# A nanobody against a thioredoxin family protein

The starting design is a nanobody that lays its CDR3 loop along a thioredoxin family protein from *Mycoplasma phocimorsus*, with its framework resting on a neighbouring patch.

Target sequence: MLLETTKSQLGNTLETGTKLLVFHAVWCPPCKMLKGELEQLDKLDLLPIFRVDIDVDKQFATDHGVQSIPTGFVYKDGQIVDKFQGFQTVDQLKSLVEKYL

Starting nanobody: EVQLLESGGGLVQPGGSLRLSCAASGRTISGFSMAWFRQAPGKERELVSEIKPGGSTTYADSVKGRFTISRDNSKNTLYLQMNSLKPEDTAVYYCNAGKLLTNMVPFYWGQGTLVTVSS

All structures and binding effects here are computed, not measured, and may be mistaken. Numbering is sequential along each chain rather than by an antibody scheme, and residues belong to the binder unless marked as the target's.

CDR3 attaches through backbone hydrogen bonds from N103 to target F87, V105 to target I69, and F107 to target Q67. Its side chains add packing: L100 on target P30, M104 on target Q85 and G86, V105 on target W27 and P30, and F107 on target I54 and V66 through I69. In the framework, R45 forms a salt bridge with target D55 and hydrogen bonds to the backbone of target I54. E44 rests on target V56, and Y94 hydrogen bonds to target K58.

## The CDR3 stretch from 103 to 107

The double mutant N103P, F107E is predicted to bind worse than its parent, the starting design. It cannot be placed reliably on the target. Proline lacks a backbone NH and may disturb the pairing with target F87, while glutamate brings charge toward the nonpolar target I54 and I69. Either could be responsible.

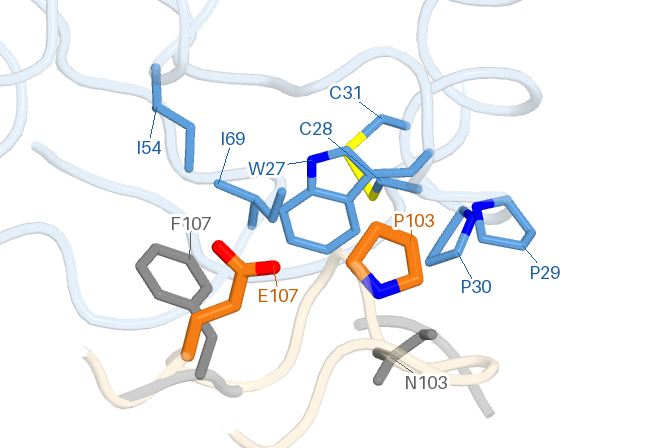
N103P and F107E overlaid on the parent's pose near target W27, P30 and I69, with old side chains gray, new ones orange and target residues blue. Each close-up shows one of several predicted models, with close polar atoms joined by dashes; the text counts only contacts that most of the models share.

N103I alone ranks lower. Asparagine packs against target F87, whereas the mutant's contacts are uncertain. Isoleucine branches close to the backbone and may hinder the shape the loop needs here.

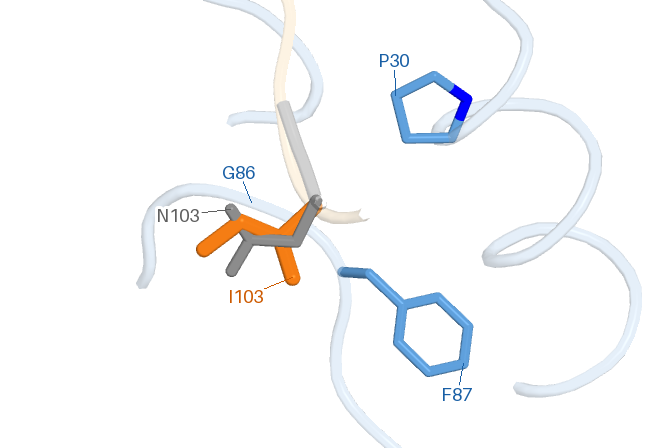
N103I beside target P30, G86 and F87.

Together, M104L and V105I are predicted to be damaging, and no dependable pose emerges. Both substitutions keep their positions hydrophobic, which suggests that shape matters, whether against target Q85 and G86 or against target W27 and P30.

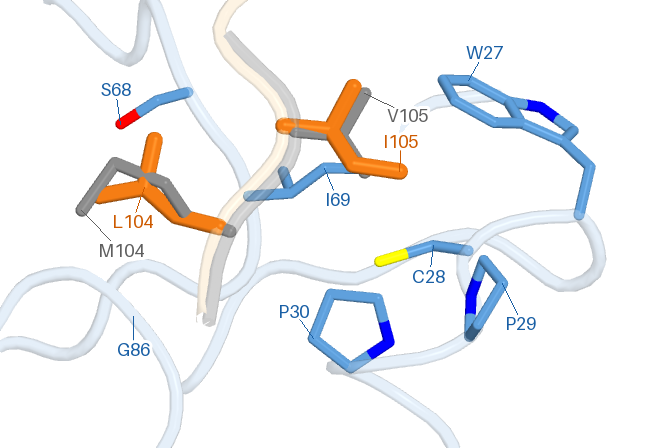
M104L and V105I near target W27, P30, I69 and G86.

V105L ranks below the parent. Valine sits against target W27 and P30 while its backbone pairs with target I69. The longer leucine may fit poorly in this version of the loop, though its placement is too uncertain to tell.

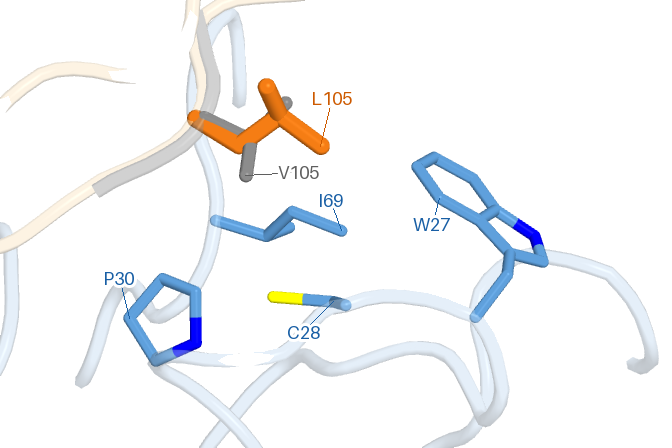
V105L among target W27, C28, P30 and I69.

V105W is also predicted to bind worse, with no clear binding mode. A bulky indole could crowd target W27 and P30 and pull the backbone away from target I69.

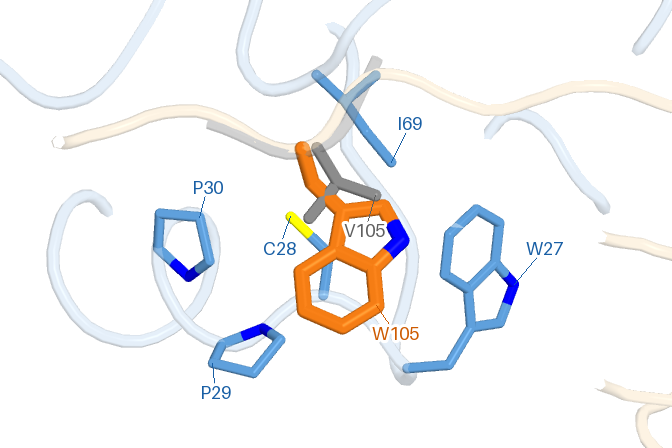
V105W beside target W27 through P30 and I69.

## CDR3 facing target W27 and F87

G98N with N103G is predicted to bind better, and this mutant becomes the parent. N98 packs on target W27, where glycine makes no steady contact. G103 gives up packing on target F87 but keeps the backbone hydrogen bond, perhaps with less strain, since glycine allows unusual backbone angles. The gain comes despite R45 losing its salt bridge and its hydrogen bond to target I54, and it cannot be assigned to either substitution alone.

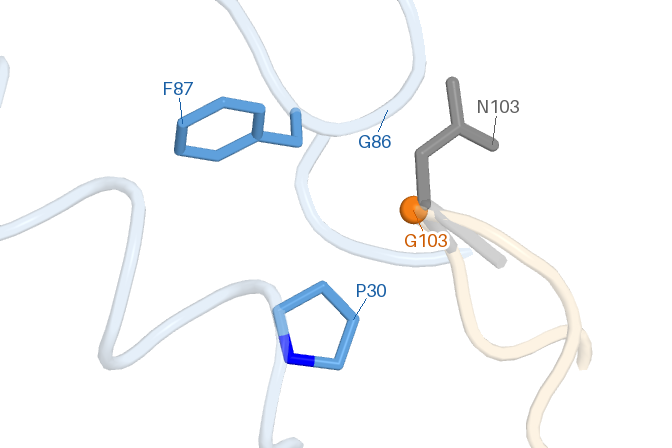
N103G beside target P30, G86 and F87.

F107D ranks far lower than this new parent. Phenylalanine here covers target W27, I54 and V66 through I69. The mutant has no trustworthy pose, but aspartate is short and costly to remove from water, so it probably suits this surface poorly.

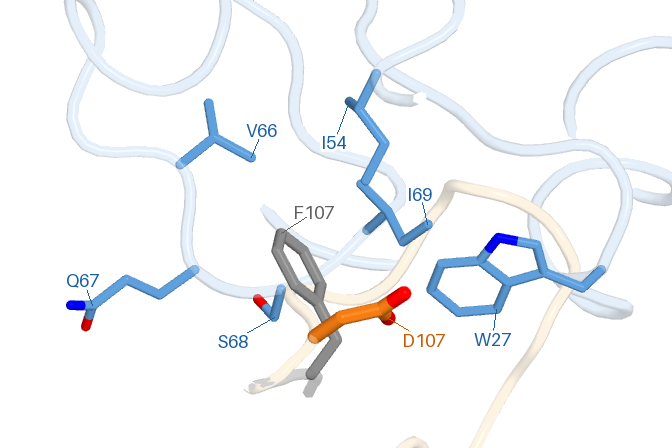
F107D overlaid on the parent's pose near target W27, I54 and I69.

G103I with M104F is predicted to be severely damaging, and its contacts cannot be established. In the parent, M104 only brushes the target around P30, P70 and G86. A rigid ring might crowd that space, and isoleucine at 103 is already suspect from N103I.

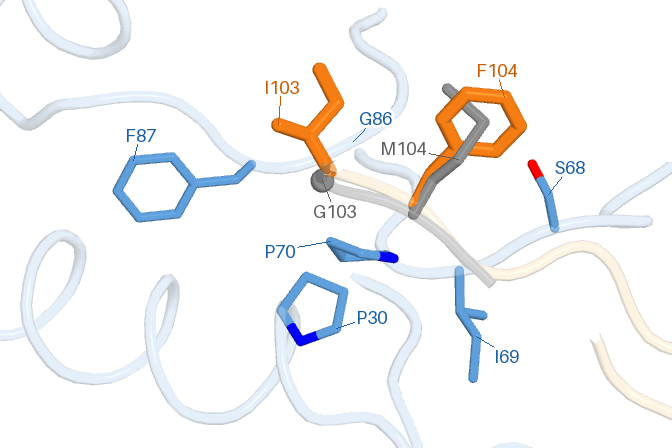
G103I and M104F near target P30, P70, G86 and F87.

The pair N98Y, F107H ranks lower and leaves the binding mode unresolved. Both parent residues pack on target W27. Tyrosine may be too large there, or histidine too polar to stand in for phenylalanine.

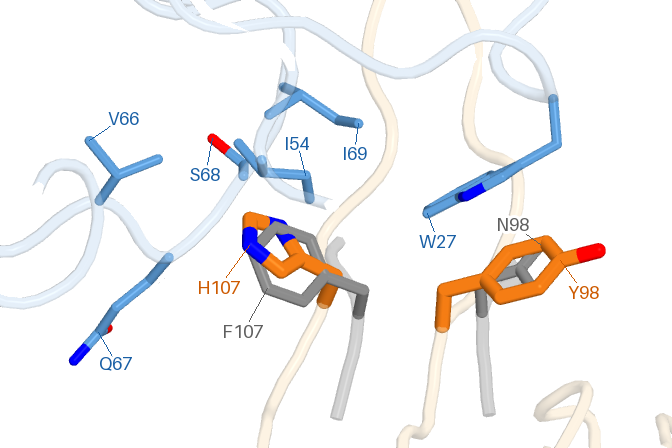
N98Y and F107H near target W27, I54 and I69.

## Along target Q67 to I69 and Q85 to F87

P106V is predicted to bind far better and is carried forward. Local contacts do not explain this, since valine, like proline, only grazes target Q67 and S68. Elsewhere, R45 regains its salt bridge to target D55 and its hydrogen bond to target I54, and adds a backbone hydrogen bond with target D55. L100 loses packing on target P29, and V105 on target P30. Valine favors an extended backbone, so it may let the loop and framework settle more comfortably.

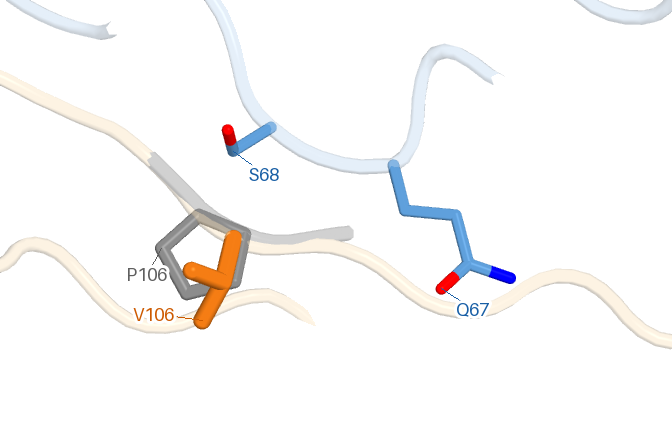
P106V beside target Q67 and S68.

On this parent, G103I with M104F again ranks far lower. The parent pairs G103 with target F87 and packs M104 on target Q85 and G86, while the mutant finds no convincing position. V106 evidently does not rescue the combination.

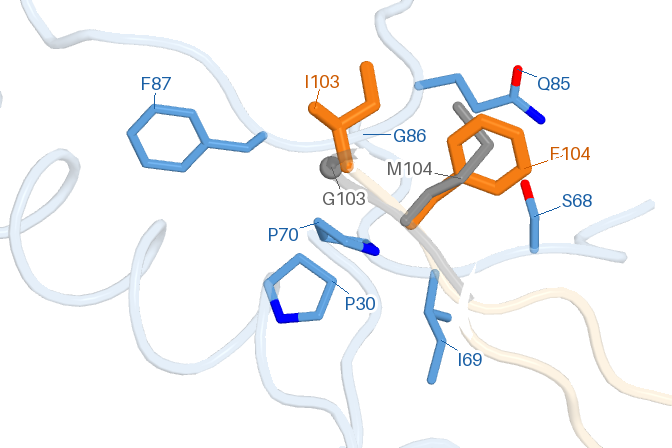
G103I and M104F near target P30 and Q85 through F87.

G103P with F107A is predicted to bind much worse. Its geometry is uncertain, but both changes have plausible costs. Proline restricts the backbone beside target F87, and alanine removes the ring that covers target W27, I54 and I69.

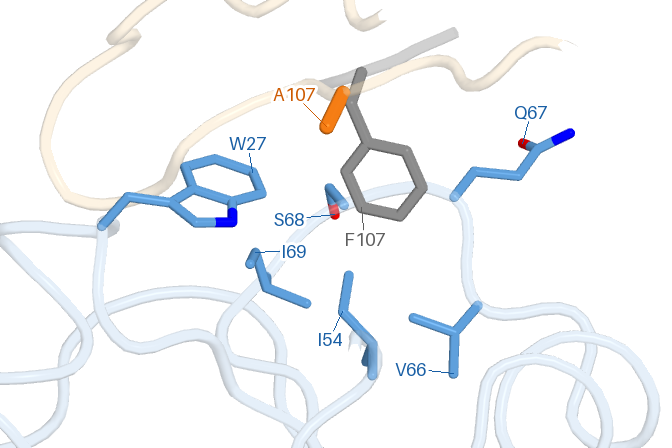
F107A near target W27, I54 and V66 through I69.

V106S with F107L ranks lower. S106 touches target Q67 and S68 as lightly as valine does. L107 keeps the backbone bond to target Q67 and packs on target W27 and I69, but covers less than phenylalanine. N98 and V105 both lose their packing on target W27, and V105 returns to target P30. The cost may come from thinner packing or from serine's weaker preference for an extended backbone.

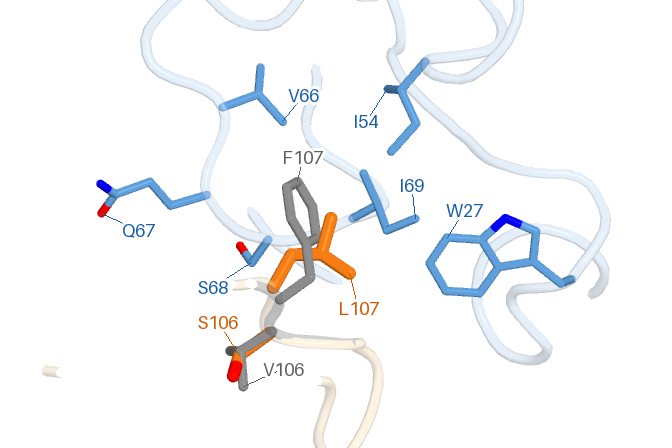
V106S and F107L near target W27, I54, Q67 and I69.

Combining M104I and V105K is predicted to be highly damaging, although the contacts look reasonable. I104 adds packing on target S68. K105 keeps valine's contacts and adds a hydrogen bond to the backbone of target W27, while N98 loses its packing on that residue. One likely cost is partly burying a charge beside target W27 and C28, which a hydrogen bond may not repay.

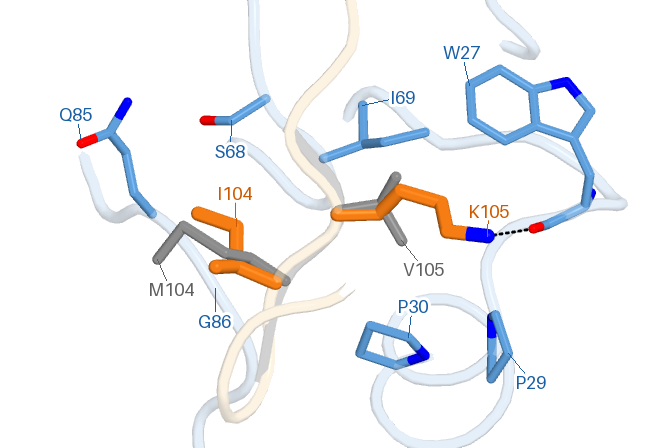
M104I and V105K near target W27, S68, I69 and G86.

## Side chains around target W27, I69 and G86

V105L with F107L ranks higher and becomes the parent. L105 retains packing on target W27 and C28, L107 packs on target W27 and I69, and both keep their backbone hydrogen bonds. N98 loses its contact with target W27, and R45 no longer lies close to the like charge of target K58.

Each leucine has already appeared in a lower-ranking mutant, so context matters. A larger residue at 105 may complement a smaller one at 107, though the loop has also changed at 98, 103 and 106 since V105L alone. Reduced repulsion could help, but the lower-ranking V106S, F107L mutant shares that feature.

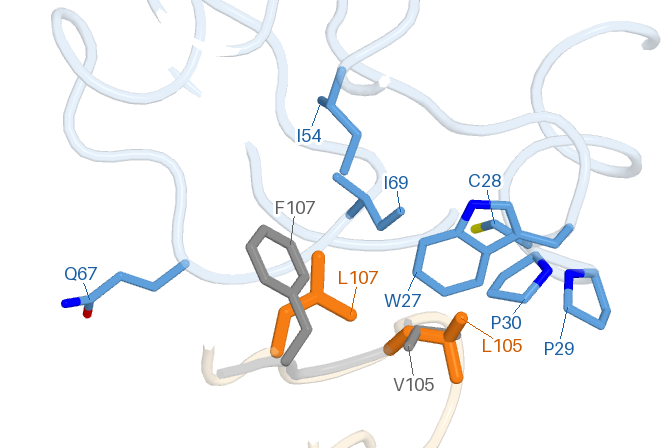
V105L and F107L near target W27, C28, Q67 and I69.

G103R with L107H is predicted to bind far worse and yields no reliable complex. Arginine puts a long, charged side chain where the parent has none, beside target F87. Histidine brings polarity to target W27 and I69. Their effects cannot be separated.

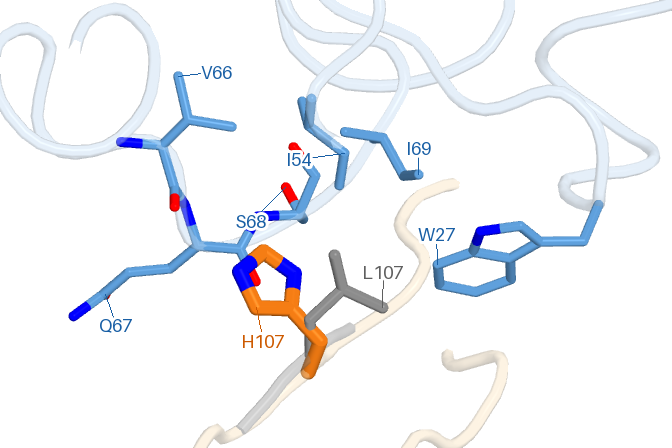
L107H overlaid on the parent's pose near target W27, I54 and I69.

L105F ranks far below the parent. Leucine fits against target W27 and C28, whereas the mutant cannot be positioned with confidence. Taken with V105W, this suggests that the site has little room for an aromatic ring.

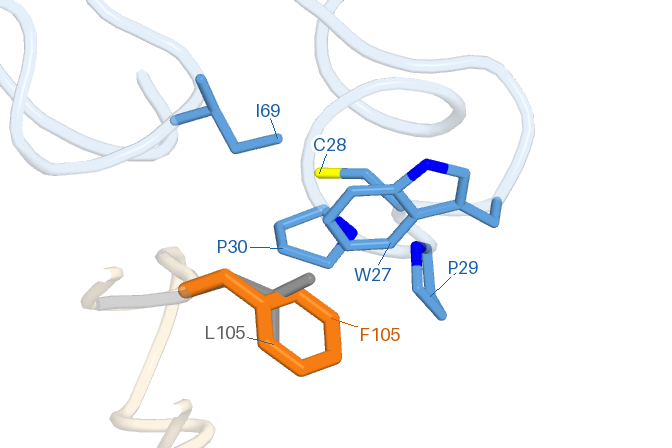
L105F beside target W27 through P30 and I69.

G103W with L105W is predicted to be strongly damaging, and its pose is undetermined. Such large rings could keep the loop's backbone from reaching target F87 and I69.

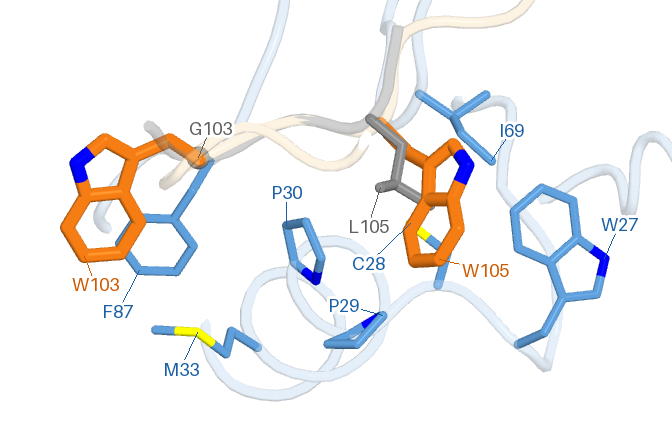
G103W and L105W near target W27, P30, M33, I69 and F87.

M104Y is predicted to be tolerated, ranking about level with the parent, which keeps methionine. Tyrosine turns glancing contacts with target S68, Q85 and G86 into firmer packing without a clear benefit. Since a ring can fit here, G103I is the likelier cause of the earlier G103I, M104F losses, although those mutants have different parents.

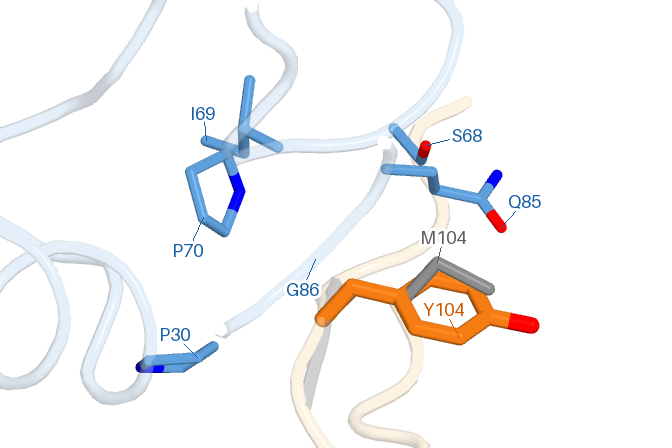
M104Y near target S68, Q85 and G86.

## The interface as a whole

The best design overall carries G98N, N103G, V105L, P106V and F107L. It is predicted to bind far better than the start, and its interface is modelled with confidence.

Final nanobody: EVQLLESGGGLVQPGGSLRLSCAASGRTISGFSMAWFRQAPGKERELVSEIKPGGSTTYADSVKGRFTISRDNSKNTLYLQMNSLKPEDTAVYYCNANKLLTGMLVLYWGQGTLVTVSS

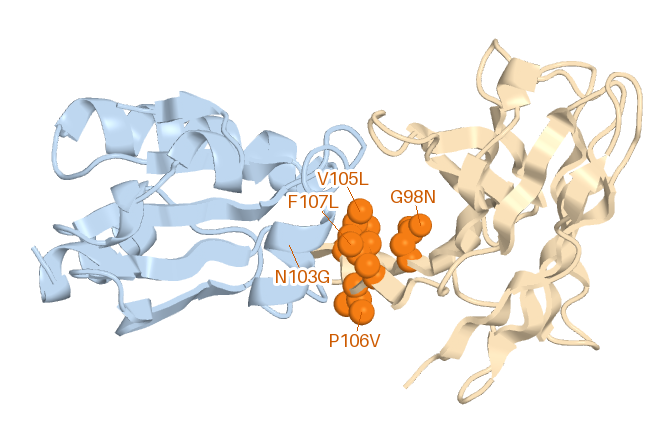
The final complex, with the target pale blue, the binder pale orange and the substituted side chains as orange spheres.

The predictions favor a CDR3 whose backbone pairs with target F87, I69 and Q67 through positions 103, 105 and 107. They favor glycine at 103, though it arrives together with N98, and valine over proline at 106. Positions 105 and 107 do best with nonpolar side chains chosen as a pair, here two leucines against target W27, C28 and I69. Position 104 accepts either methionine or tyrosine.

Around this core, the favored model keeps L100 on target P30 and framework F37 and W109 on target W27. E44 lies on target V56, Q39 hydrogen bonds to target K58, and R45 holds target I54 and D55. No substitution tests these supporting positions.

The predictions argue against bulk or proline at 103, aromatic rings or lysine at 105, and charged, polar or very small side chains at 107. The clearest evidence is for isoleucine at 103, rings at 105 and aspartate at 107, since the rest comes from double mutants.